# An antibody Fv against precorrin-2 dehydrogenase

The target was bacterial precorrin-2 dehydrogenase, an enzyme of siroheme synthesis. Its site comprised neighbouring strands, their adjoining loops and a short helix, mixing charged and hydrophobic side chains.

Target sequence: MMAGVLKKRRFLPVAIDVTGKRCLVVGGGSVGTRKALTLARAGARVTVVAPAVETELERAARDGQIGWVQGPFEPGQLADAFLVVAATDQESLNAEVVHVAAERGVLSCDASSAERSQLIFGALLERPDATVAVFTDGRDPAHARRLRDQIGQLLPTEAKGRTRSGDIEQDG

Starting Fv: VH: QVQLVQSGAEVKKPGASVKVSCKASGYTFLKFSINWVRQAPGQGLEWMGEIIISLNFTYYDEKFQGRVTMTRDTSISTAYMELSRLRSDDTAVYYCARGTRDYYSGFAYWGQGTTVTVSS VL: DIQMTQSPSFLSASVGDRVTITCRASQSINSLLAWYQQKPEKAPKRLIYKASNLSSGVPSRFSGSGSGTEFTLTISSLQPEDFATYYCQQVYNHFLTFGQGTKLEIK

Binding was never measured; all structures and outcomes were computed predictions. Numbering is sequential along each chain.

## The heavy-chain loops

The first candidate put arginine in place of heavy-chain Lys31, which grazed target Ala79 and Asp80, and asparagine in place of heavy-chain Ser54, which lay against target Gln77 and hydrogen-bonded to Asp80. Bearing these swaps, the binder was predicted to bind far less strongly than the parent, the best design so far. No reliable pose emerged, and the two effects could not be separated.

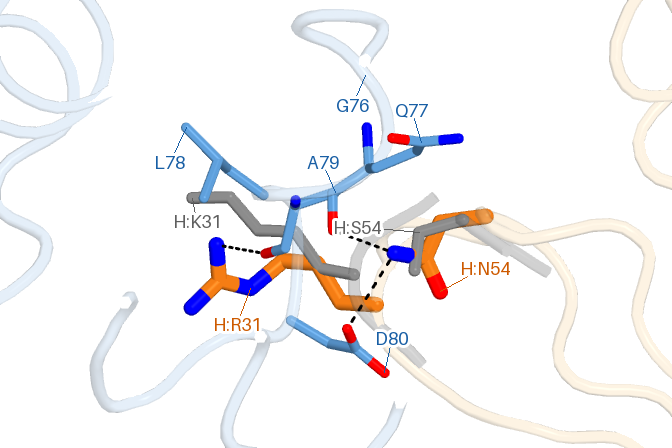
Arginine in place of heavy-chain Lys31 and asparagine in place of Ser54 near target Gln77, Ala79 and Asp80, with old side chains gray, new ones orange and target residues blue. Dashes in these pictures mark polar contacts in a single prediction; the text counts only contacts that most of the models share.

Heavy-chain Tyr103, in CDR-H3, rested against target Arg22 and Arg45. Aspartate in its place shifted predicted binding very unfavorably. The complex could not be modelled confidently, suggesting that opposite charge did not replace the ring's packing here.

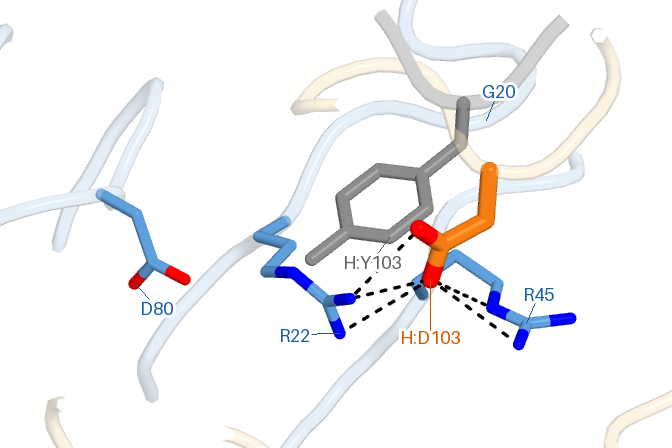
Aspartate in place of heavy-chain Tyr103 near target Arg22 and Arg45.

The next candidate had arginine in place of the same Tyr103. If tested, it would be expected to come out far behind the parent. Its pose was also uncertain, plausibly because it lost the ring and brought positive charge toward two target arginines.

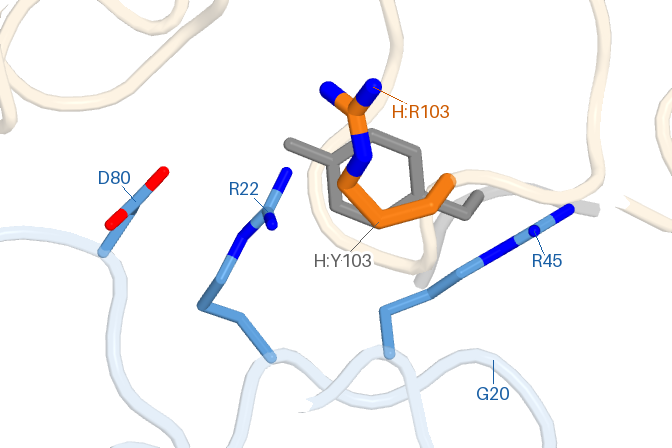
Arginine in place of heavy-chain Tyr103 near target Arg22, Arg45 and Asp80.

Phenylalanine was tried in place of heavy-chain Leu55, a CDR-H2 residue touching target Thr47, Val69 and Gln77. As a result, much predicted affinity was lost. No dependable pose remained; the rigid ring may have been too bulky between the strands and the helix.

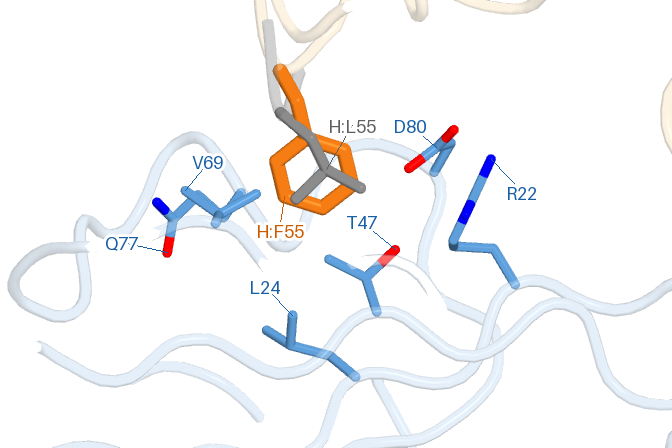
Phenylalanine in place of heavy-chain Leu55 near target Thr47, Val69 and Gln77.

Histidine went in place of heavy-chain Arg101, which only brushed target Gly20, Ala79, Asp80 and Ala81. Computed binding roughly stayed put, and the parent was retained. Histidine grazed Gly20 alone, so the arginine's other faint contacts probably contributed little at this stage.

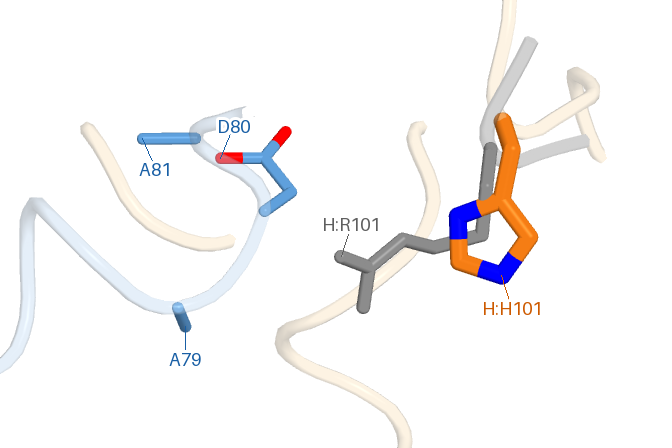
Histidine in place of heavy-chain Arg101 near target Ala79, Asp80 and Ala81.

Alanine was then put in place of heavy-chain Ser33, a CDR-H1 residue without steady target contact. In this variant, predicted recognition was better, and it became the parent. Alanine made no lasting contact either, but heavy-chain Tyr59 gained a hydrogen bond to the target Gly67 backbone, heavy-chain Tyr104 met target Gly43, and light-chain Phe95 met target Gly64. Removing the hydroxyl may have acted indirectly, by letting the surrounding loops settle differently.

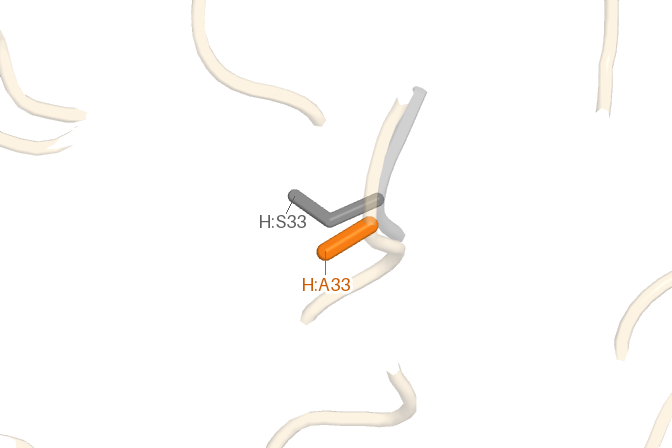
Alanine in place of heavy-chain Ser33, with no target residue close enough to draw.

## The CDR3 loops at target Arg45

Light-chain His94 hydrogen-bonded to target Arg45 and lay against it and Gly64. Bearing arginine in place of His94, the binder was predicted to bind far less strongly. It had no trustworthy pose, perhaps because a long, positive side chain was repelled by Arg45.

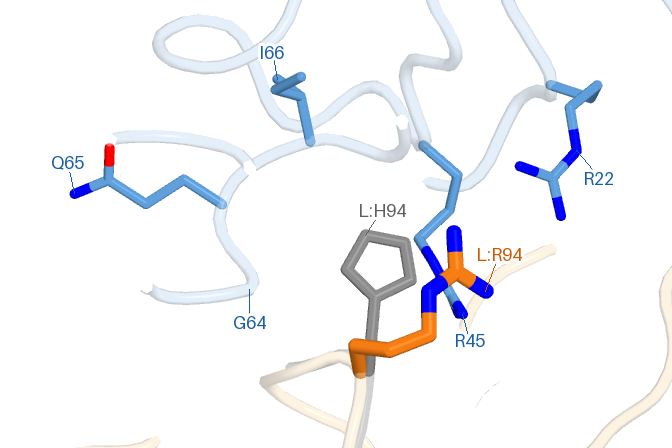
Arginine in place of light-chain His94, overlaid on the earlier pose near target Arg45 and Gly64.

Aspartate in place of heavy-chain Tyr103 recurred in the new parent, where tyrosine touched target Arg22 and Arg45, hydrogen-bonded to Asp80 and shared a backbone hydrogen bond with Gly20. The swap left predicted binding about where it was and was not kept. Aspartate made no steady contact, but heavy-chain Glu50 gained a salt bridge to target Arg22, and heavy-chain Tyr104 a hydrogen bond to the Gly20 backbone. These may have offset the missing ring and other losses, including the bond from light-chain His94 to Arg45. The swap's cost thus appeared to depend on the parent.

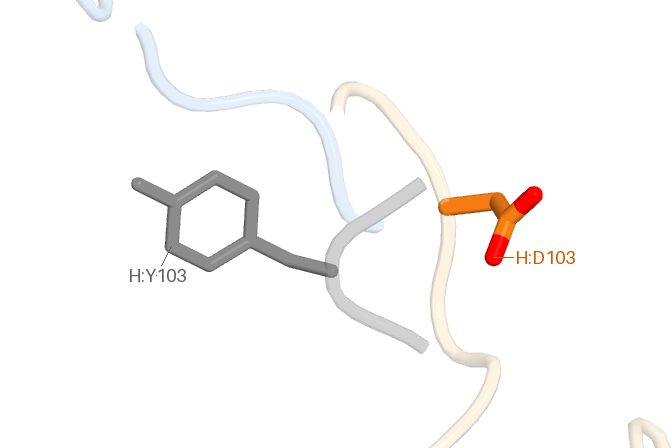
Aspartate in place of heavy-chain Tyr103, with the old binder overlaid on the new pose and no target residue within drawing range.

## CDR-H2 along the strands and helix

One candidate combined isoleucine in place of heavy-chain Phe57, which covered target Gly67, Trp68 and Val69, with tryptophan in place of heavy-chain Tyr59, which bonded to the Gly67 backbone. If tested, it would be expected to fall far behind the parent. No reliable pose was found. Losing the flat ring against the strand, the hydroxyl, or both could have been responsible.

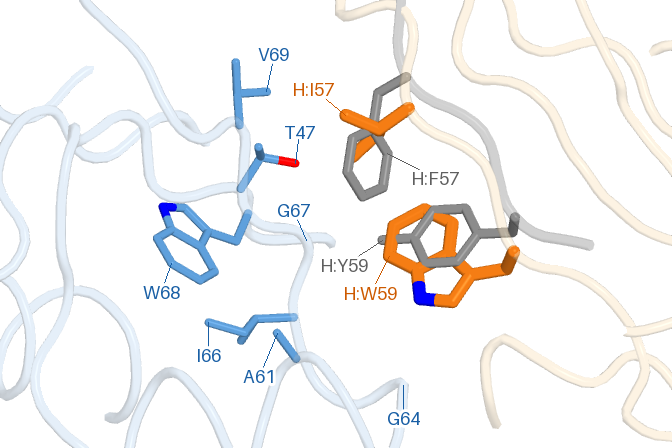
Isoleucine in place of heavy-chain Phe57 and tryptophan in place of Tyr59 near target Gly67, Trp68 and Val69.

Lysine went in place of heavy-chain Ser54, which still touched target Gln77 and bonded to Asp80. A large loss of predicted affinity resulted. The pose became uncertain; although lysine complements Asp80 in charge, it probably lacked room beside the helix.

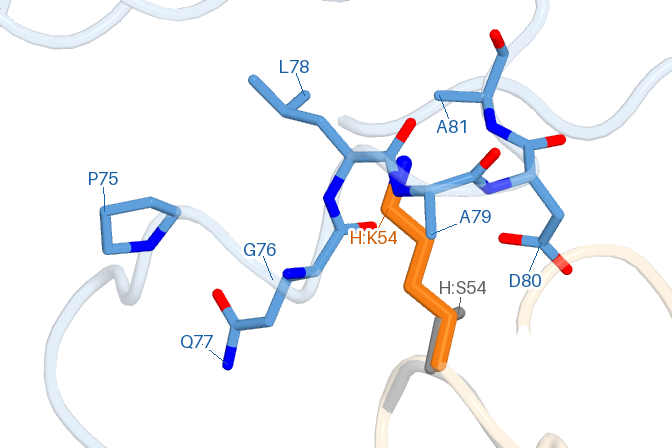
Lysine in place of heavy-chain Ser54, overlaid on the earlier pose near target Gln77 and Asp80.

Asparagine in place of the same Ser54 was next tried alone. Computed binding went down sharply, again without a dependable pose. Even a modestly larger polar residue seemed not to fit, which could also account for the first candidate's result.

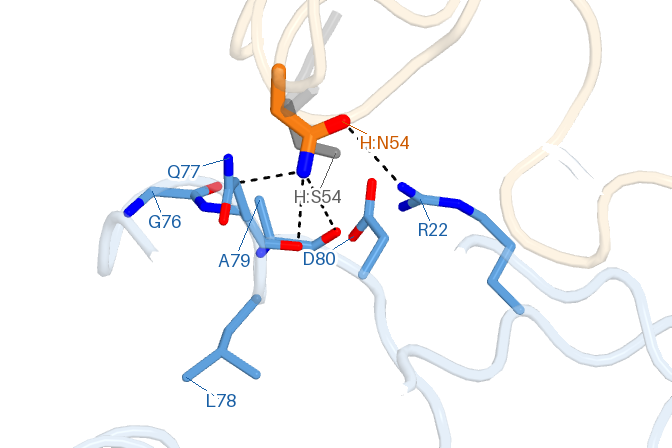
Asparagine in place of heavy-chain Ser54 near target Gln77 and Asp80.

Tyrosine in place of that serine was paired with tryptophan in place of heavy-chain Leu30, which now only skimmed target Ala79 and Asp80. In this variant, predicted recognition was far poorer. The binder could not be placed confidently, consistent with crowding at position 54, though the tryptophan may have contributed.

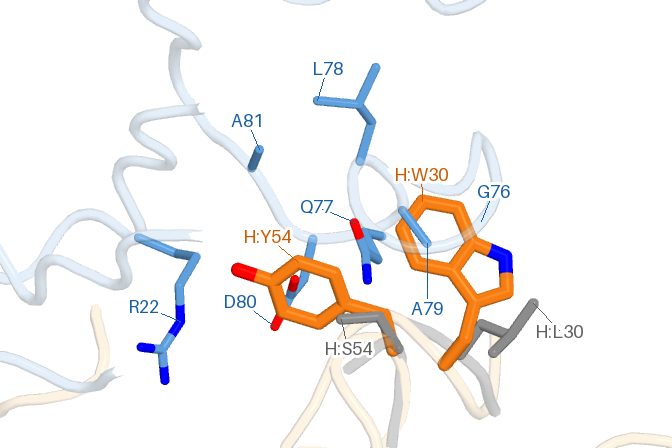
Tyrosine in place of heavy-chain Ser54 and tryptophan in place of Leu30, overlaid on the earlier pose near target Gln77, Ala79 and Asp80.

## CDR-H1 and CDR-H3 around target Asp80

Heavy-chain Phe32 had no persistent target contact. Bearing histidine in its place, the binder was predicted to bind more strongly and became the parent. Histidine just reached target Asp80, while heavy-chain Glu50 formed a salt bridge with target Arg22 and heavy-chain Tyr103 settled against target Gly20. Heavy-chain Ser54 and Tyr103 both lost their hydrogen bonds to Asp80. The gain probably came from this rearrangement, which also suggested that Ser54 mattered more for its size than for its bond.

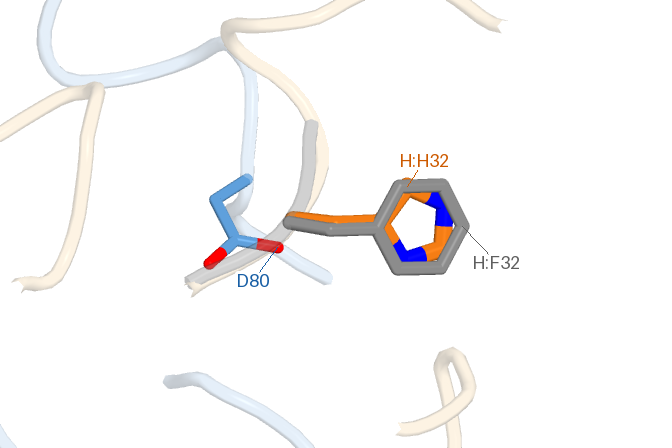
Histidine in place of heavy-chain Phe32 near target Asp80.

The next candidate had serine in place of heavy-chain Lys31, which grazed target Ala79 and Asp80, and asparagine in place of heavy-chain Asp102, which grazed target Thr19 and Gly20. Placed in the parent, the pair shifted predicted binding very favorably and was carried forward.

Ser31 remained peripheral, but Asn102 nestled against target Ala81 and Phe82, with hydrogen bonds from its backbone to Asp80 and the Arg22 backbone. Heavy-chain Arg101 bonded to the target Ala79 backbone. Heavy-chain Tyr103 left target Gly20 and Arg22 for Lys21, and its neighbour Tyr104 took over the backbone bond to Gly20. Removing a negative charge may have let CDR-H3 approach Asp80, although neither swap was tested alone.

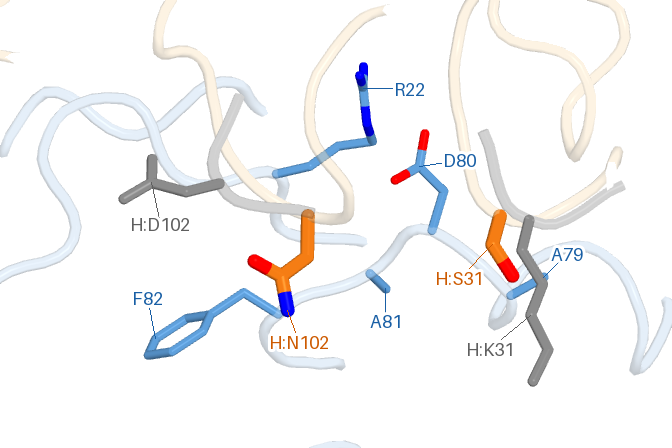
Asparagine in place of heavy-chain Asp102 and serine in place of Lys31 near target Arg22, Asp80 and Phe82, with the old binder overlaid on the new pose.

Histidine then went in place of heavy-chain Ser31, which lightly touched target Ala79 and Asp80. If tested, it would be expected to come out about level with the parent, so serine stayed. The ring leaned on Ala79, but this extra contact apparently added little.

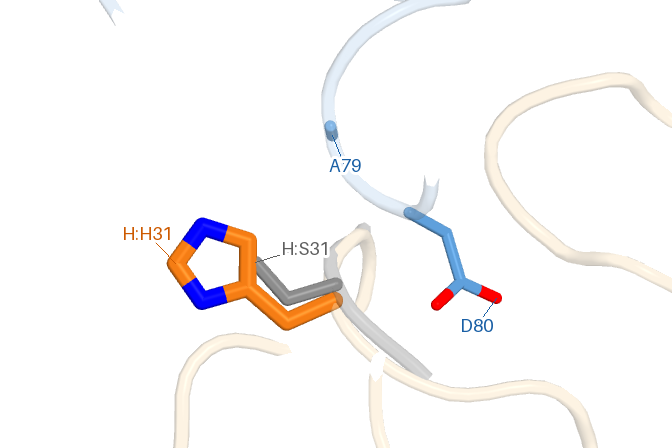
Histidine in place of heavy-chain Ser31 near target Ala79 and Asp80.

Aspartate was again put in place of heavy-chain Tyr103, now resting against target Lys21. Predicted affinity was lost as a result, and tyrosine was retained. Aspartate formed a salt bridge with Lys21, and heavy-chain Asn102 gained a hydrogen bond to the target Ala81 backbone, but light-chain Lys50 came close to Lys21. That repulsion and the lost aromatic packing may have outweighed the new bonds.

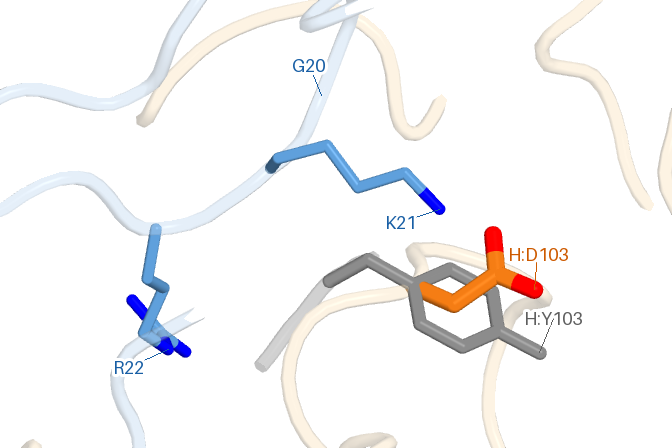
Aspartate in place of heavy-chain Tyr103 near target Gly20, Lys21 and Arg22.

## The interface as a whole

The best design carried serine in place of Lys31, histidine in place of Phe32, alanine in place of Ser33 and asparagine in place of Asp102, all in the heavy chain. It was predicted to bind far better than the start, with a confidently modelled interface.

Final Fv: VH: QVQLVQSGAEVKKPGASVKVSCKASGYTFLSHAINWVRQAPGQGLEWMGEIIISLNFTYYDEKFQGRVTMTRDTSISTAYMELSRLRSDDTAVYYCARGTRNYYSGFAYWGQGTTVTVSS VL: DIQMTQSPSFLSASVGDRVTITCRASQSINSLLAWYQQKPEKAPKRLIYKASNLSSGVPSRFSGSGSGTEFTLTISSLQPEDFATYYCQQVYNHFLTFGQGTKLEIK

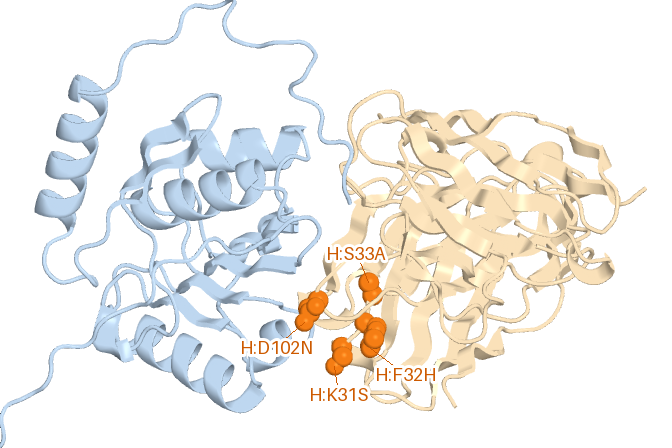
The final complex, with the target pale blue, the binder pale orange and side chains that differ from the start as orange spheres.

The predictions favored hydrophobic cover of the target strands, with heavy-chain leucine at 55 against Leu24 and Thr47 and phenylalanine at 57 over Gly67 to Val69, beside a small serine at 54. Target Arg22 was held by heavy-chain Glu50, Ile52 and Tyr104, and target Arg45 by that tyrosine and light-chain Asn93 and His94. In CDR-H3, they favored backbone hydrogen bonding, neutral asparagine at 102 (tested only with serine at 31) and tyrosine at 103. Heavy-chain histidine at 32 and alanine at 33 seemed to help indirectly.

They disfavored larger residues at heavy-chain 54 and 55, the paired replacement of heavy-chain Phe57 and Tyr59, and added arginine facing the target's arginines. Aspartate at heavy-chain 103 was at best tolerated, and it lowered predicted binding even where it formed a salt bridge.